An arginine projected from a helix of the target, a bacterial antitoxin, and met both an aspartate and a phenylalanine of the starting nanobody. Every structure and outcome described here was computed, and none was measured.

Target sequence: MKYSDRQRVQKIYDYAVQLQEYIRKNDIEKEELLTQLPLQWLVTTPLYNMGEHCYYLSAAYKAKHAEISWTMIAGLRHRLVHDYDGTNWNIISEVVFEELPILIQQLERCLTEYENTGDC

Starting nanobody: QLQLVESGGGLVQAGGSLRLSCTASGSTGNMGWFRQGPGKEREFVAYIFSDDGDTYYADSVKGRFTISRDNAKNTLYLQMNSLKSEDTAVYYCAAFRGTILVGYLVWGKGTRVTVSS

A model of the two together, with the target as the first chain:
Amino acid sequence: MKYSDRQRVQKIYDYAVQLQEYIRKNDIEKEELLTQLPLQWLVTTPLYNMGEHCYYLSAAYKAKHAEISWTMIAGLRHRLVHDYDGTNWNIISEVVFEELPILIQQLERCLTEYENTGDC
Amino acid sequence: QLQLVESGGGLVQAGGSLRLSCTASGSTGNMGWFRQGPGKEREFVAYIFSDDGDTYYADSVKGRFTISRDNAKNTLYLQMNSLKSEDTAVYYCAAFRGTILVGYLVWGKGTRVTVSS
Repeated sequence: MKYSDRQRVQKIYDYAVQLQEYIRKNDIEKEELLTQLPLQWLVTTPLYNMGEHCYYLSAAYKAKHAEISWTMIAGLRHRLVHDYDGTNWNIISEVVFEELPILIQQLERCLTEYENTGDC
Repeated sequence: QLQLVESGGGLVQAGGSLRLSCTASGSTGNMGWFRQGPGKEREFVAYIFSDDGDTYYADSVKGRFTISRDNAKNTLYLQMNSLKSEDTAVYYCAAFRGTILVGYLVWGKGTRVTVSS
């Protein structure tokens, strides 16, 4: 089933917020993510799905919202789809702990725009 | 200021090949290629990560296009094989400036590729 641009932005936002809430509620620190395999598995799915929805956003939507680096977020799919030795968890931990809050704020602005312009 | 200069565009028959180059004026991070076809928005083509050299491609070009870079020459390449008329576009080199996900793209001037049937 195909999603609209509005539906995809909502999913990106929901995954980001749910991951941030999980980390906050469980007092998870960067060092735990760097060293504990179950946490690495846990963050992979939401981040990968965020990248997937970013990739499939329409070119028109991405051009309209160029303040968000959609290409870099879509690139998470490739950063996370590595064999046995592949994923750079230092990079992923920076995404989760330092950059996710900023991205959430950017996505909130996009979702406010959808409310102001009506249905997509 | 980082400057990106593309070259290698031209006219090519469908099924043919063409190689684009992009020379950077200084040190670059992640780099990629975008394109803008007639009457269309600029769209992603291919990207290469500076940290591990991993690559990813738009679905429309997978298996036909290969991105690579020569760090000694500060040059990014796009090898385009099995070209189709829908590949006709101005191709832009881009470099990402910022953190991992937050930042902006610096753009080259573009080079025109025309694929004739």

Residues are numbered sequentially along each chain, without an antibody numbering scheme. All edits were made in the binder, and each trial was built on and compared with the best design so far, the incumbent.

## Trial 1: F49R and Y56T

F49R replaced a ring lying against target Gly75 and Arg79. Y56T replaced a tyrosine that touched target Gly75 and His78 and hydrogen-bonded to the Thr71 backbone. Computed binding went down. No reliable pose emerged, and the loss of either aromatic surface could have been responsible.

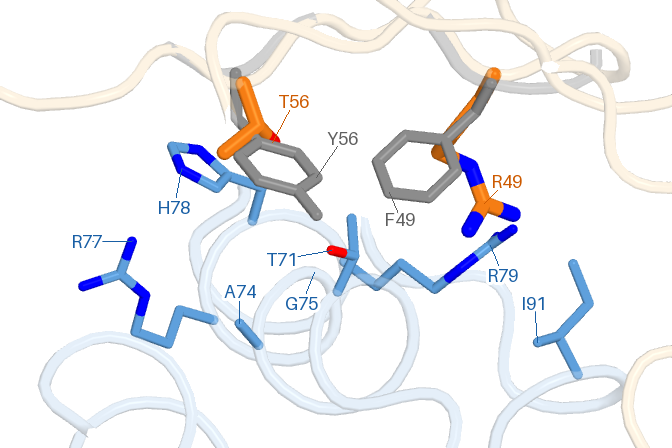
F49R and Y56T are overlaid on the earlier pose, with old side chains gray, new ones orange and target residues, including Thr71, Gly75, His78 and Arg79, blue. Dashes in these pictures mark polar contacts in a single prediction; the discussion ignores those that don't recur across predictions.

## Trial 2: F49D and T99K

F49D exchanged the same ring for an acid, while T99K replaced a threonine hydrogen-bonded to target Glu99. The pair was predicted to impair binding. The variant's placement was uncertain, so lost packing against target Arg79 was only a possible cause.

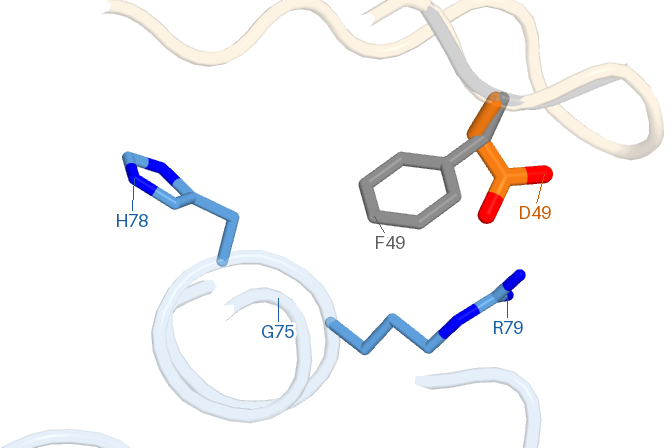
F49D is superimposed on the earlier pose beside target Gly75, His78 and Arg79.

## Trial 3: Y47F and T99V

Y47F removed the hydroxyl from a ring resting on target Thr71 and Met72, and T99V removed the hydroxyl bonded to target Glu99. This variant was predicted to bind more tightly and became the incumbent. Phe47 kept the ring's contacts, and Val99 lay against target Glu99. Less polar side chains may have been easier to bury, although neither edit was tested alone.

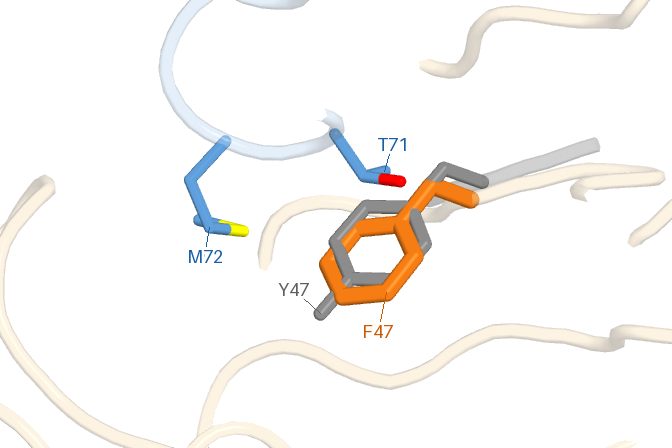
Y47F is shown with target Thr71 and Met72.

## Trial 4: F96L

F96L put leucine in place of a phenylalanine touching target Met72. Computed binding fell sharply, and the model gave no dependable pose. Methionine sulfur associates well with aromatic faces, which the smaller, branched leucine probably could not imitate.

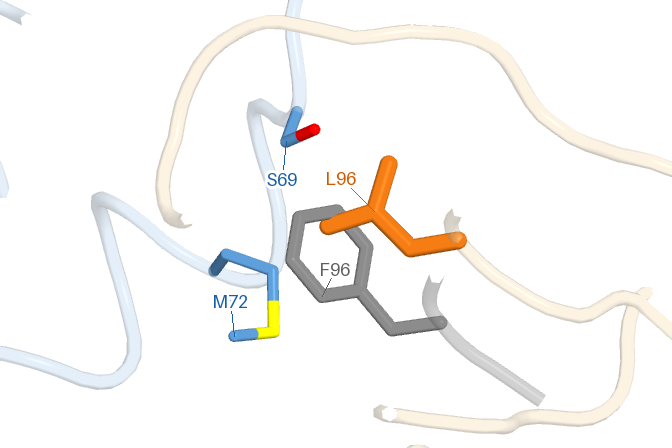
F96L appears near target Ser69 and Met72.

## Trial 5: G103D

G103D added a side chain to a glycine whose backbone hydrogen-bonded to target Ser69. The variant was predicted to bind more weakly. Asp103 found no lasting partner and the pose shifted. Binder Asp52 gained a salt bridge to target Arg79, but packing was lost at target Ala59, Thr71 and Met72. The loop may have needed glycine's small size or flexibility.

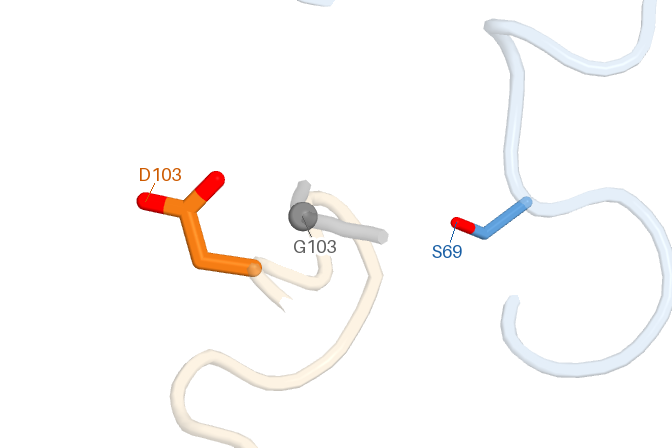
G103D is drawn with target Ser69.

## Trial 6: D54R

D54R reversed the charge of an aspartate that only grazed target His78 and His82. The edit was predicted to impair binding severely. The complex could not be modelled with confidence, and the aspartate's slight contacts did not explain so large a loss.

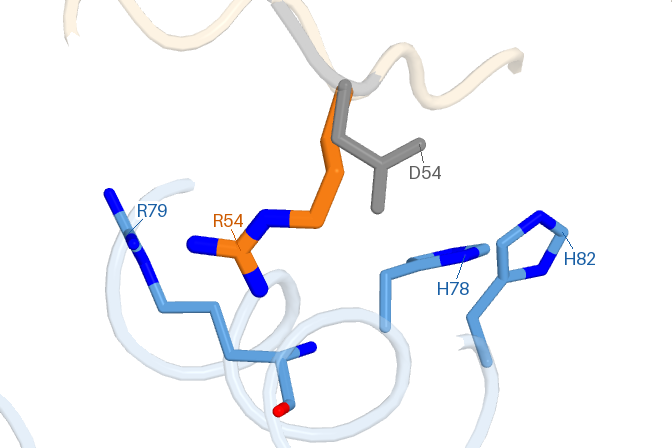
D54R is laid over the earlier pose near target His78, Arg79 and His82.

## Trial 7: I100R and G103L

I100R replaced an isoleucine nestled against target Ile91, Glu94 and Val95, with its backbone bonded to Glu99. G103L replaced the glycine bonded to target Ser69. Computed binding dropped steeply, leaving no trustworthy pose. Charge on a partly hydrophobic patch, crowding at the glycine, or both could have unseated the loop.

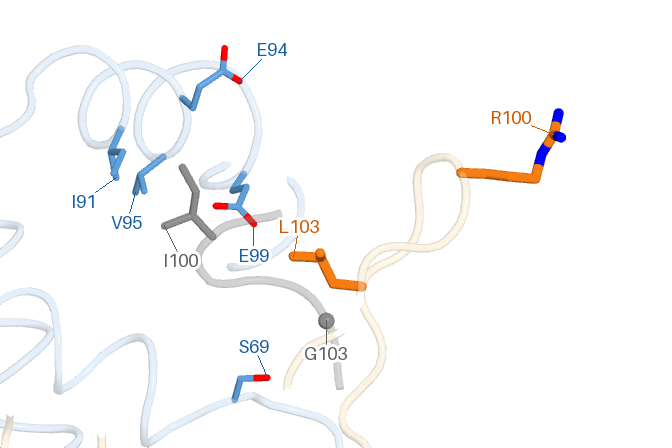
I100R and G103L are overlaid on the earlier pose with target Ser69, Ile91, Glu94, Val95 and Glu99.

## Trial 8: N30D

N30D turned an asparagine touching target Met72 into an acid of nearly the same shape. Computed binding went up, and the edit was carried forward. Asp30 kept that contact and formed a salt bridge with target Arg79, while binder Asp54 gained a hydrogen bond to target His82. Pairing charges without sacrificing packing was the likely benefit.

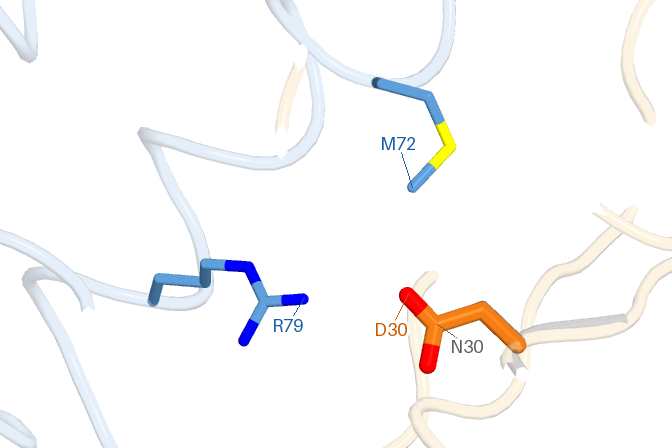
N30D is shown beside target Met72 and Arg79.

## Trial 9: D54R with Asp30 present

D54R now replaced an aspartate hydrogen-bonded to target His82. It was predicted to improve binding and joined the incumbent. Arg54 hydrogen-bonded to the target backbone at His78 and Gly86. Only Asp30 distinguished this variant from that of trial 6, so its salt bridge may have steadied a pose in which the arginine was useful. The same edit thus had opposite effects in two backgrounds.

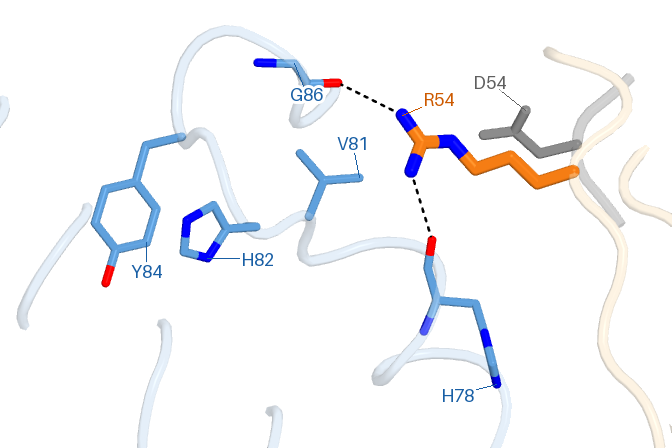
D54R appears among target His78, Val81, His82, Tyr84 and Gly86.

## Trial 10: D30N and I100F

D30N removed the charge paired with target Arg79, and I100F enlarged the side chain lying on target Ile91, Glu94, Val95 and Glu99. The variant was predicted to bind far more weakly and had no settled pose. It recreated the Asn30 and Arg54 combination of trial 6, so the loss could not be pinned on phenylalanine.

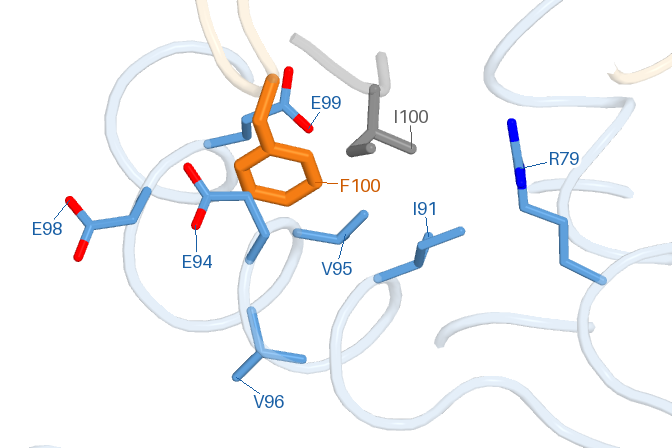
I100F is superimposed on the earlier pose near target Ile91, Glu94, Val95 and Glu99.

## Trial 11: F49I and F96Y

F49I replaced the ring against target Gly75 and Arg79, and F96Y added a hydroxyl to the ring against target Met72. Computed binding went down markedly. Without a credible pose, the loss of a flat face at one site could not be separated from a possibly buried hydroxyl at the other.

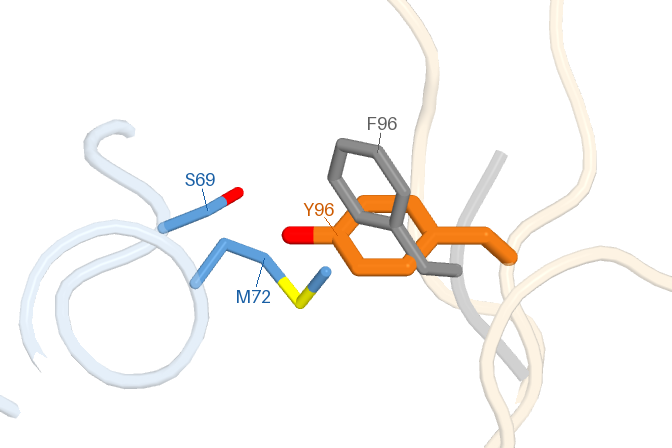
F96Y is laid over the earlier pose beside target Ser69 and Met72.

## Trial 12: D51Q and Y56T

D51Q neutralized an aspartate that paired with target Arg79 and touched Ile91. Y56T shortened a residue that by now spanned target Tyr55, Thr71, Ala74, Gly75 and His78. Together they were predicted to impair binding greatly. No clear pose remained, plausibly because a salt bridge and broad packing were removed together.

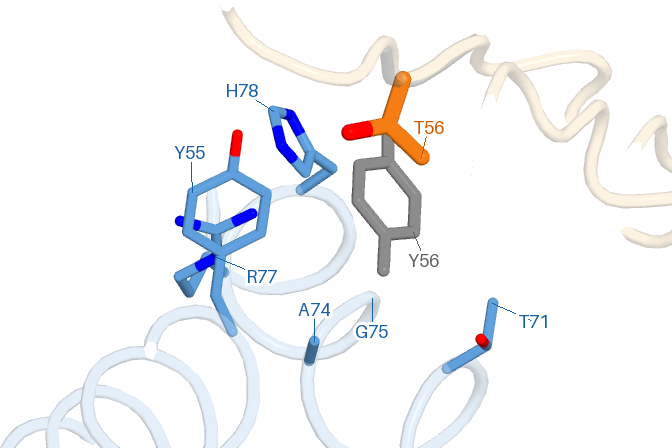
Y56T is overlaid on the earlier pose with target Tyr55, Thr71, Ala74, Gly75 and His78.

## Trial 13: Y56H

Y56H substituted a smaller ring for that same tyrosine, which also hydrogen-bonded to the backbone of target Thr71. Computed binding declined. His56 still touched target Gly75 and His78 but lost the remaining contacts, including the hydrogen bond. Tyrosine's reach and hydroxyl therefore seemed to matter beyond aromaticity alone.

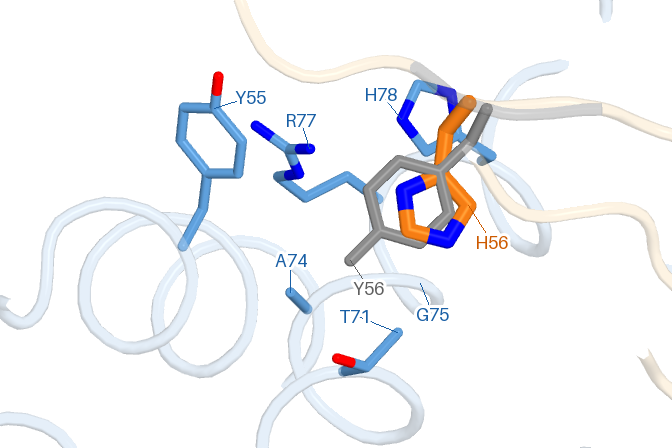
Y56H is drawn among target Tyr55, Thr71, Ala74, Gly75 and His78.

## Trial 14: R54T

R54T replaced the arginine bonded to the target backbone at His78 and Gly86. Computed binding was essentially unchanged, and the incumbent kept Arg54. Thr54 rested against target His78 and His82 instead. With Asp30 present, the arginine's hydrogen bonds appeared replaceable, and the gain in trial 9 may partly have come from removing an acid.

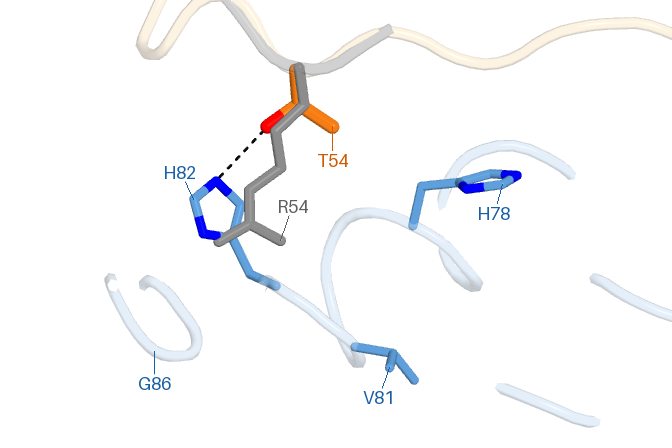
R54T is shown with target His78, Val81, His82 and Gly86.

## Trial 15: D51R and R54E

D51R reversed the charge of a partner of target Arg79, and R54E reversed that of the residue bonded to target His78 and Gly86. The variant was predicted to bind much more weakly. Its pose was unresolved, but Arg51 could have repelled target Arg79, and glutamate could not donate the hydrogen bonds that arginine had.

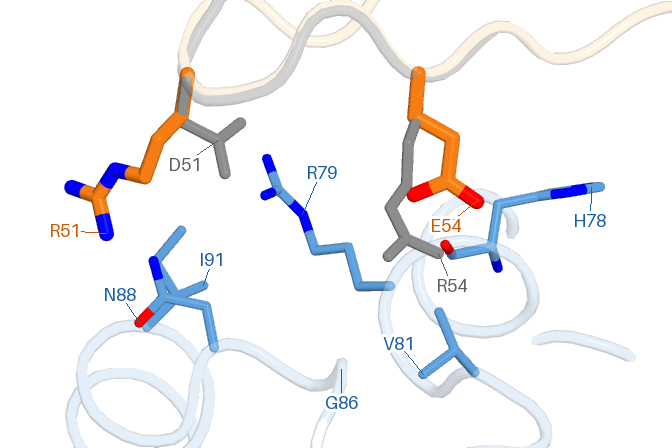
D51R and R54E are superimposed on the earlier pose near target His78, Arg79, Gly86 and Ile91.

## Trial 16: F49Y and L101S

F49Y added a hydroxyl to the ring on target Gly75 and Arg79. L101S replaced a leucine set among target Met72, Ile73, Leu76 and Val95, with its backbone bonded to Glu99. Computed binding fell heavily, and no convincing pose was found. Serine probably left that hydrophobic pocket unfilled, although the tyrosine may also have contributed.

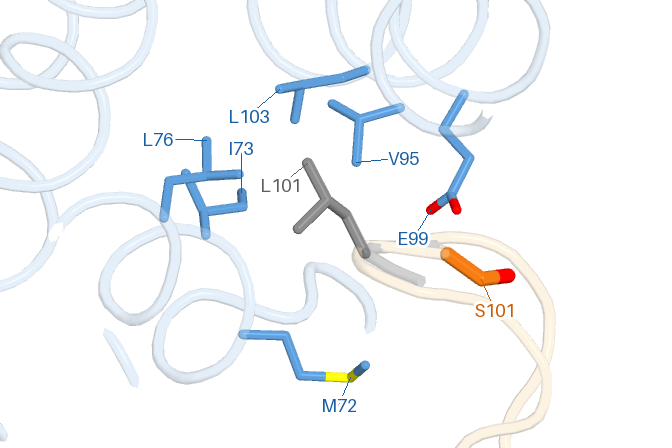
L101S is laid over the earlier pose among target Met72, Ile73, Leu76, Val95 and Glu99.

## The resulting design

The best design came from trial 9 and carried N30D, Y47F, D54R and T99V. It was predicted to bind far more tightly than the start, with moderate confidence in the modelled interface.

Final nanobody: QLQLVESGGGLVQAGGSLRLSCTASGSTGDMGWFRQGPGKEREFVAFIFSDDGRTYYADSVKGRFTISRDNAKNTLYLQMNSLKSEDTAVYYCAAFRGVILVGYLVWGKGTRVTVSS

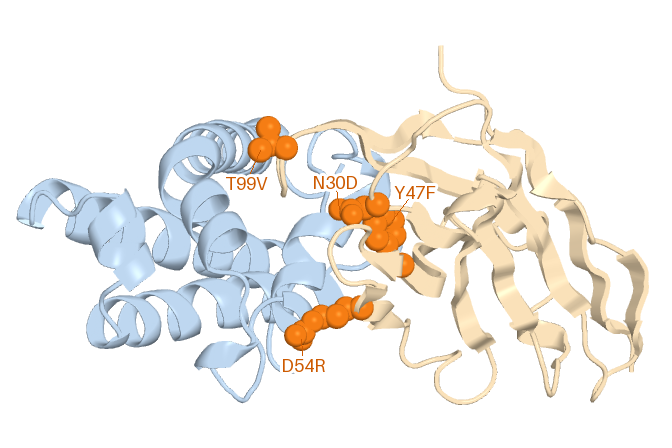
The final complex is shown with the target pale blue, the binder pale orange and the side chains that differ from the start as orange spheres.

## What the target favored

Around target Arg79, the predictions favored acids at binder positions 30 and 51, with phenylalanine at 49. Along the same helix, they favored binder Phe47 and Phe96 against target Met72, and binder Tyr56 reaching the backbone of target Thr71. In the binder's long loop, the preferred pattern was nonpolar Val99, Ile100 and Leu101, backbone hydrogen bonds to target Glu99, and glycine at 103. Support for binder positions 47, 49, 51 and 99 to 101 came only from paired edits.

Binder position 54 accepted arginine or threonine when Asp30 was present. The predictions argued against combining Arg54 with Asn30, shrinking the rings at 56 or 96, or giving 103 a side chain. More tentatively, they also disfavored removing the acid at 51, replacing Phe49, or placing polar residues at 100 and 101.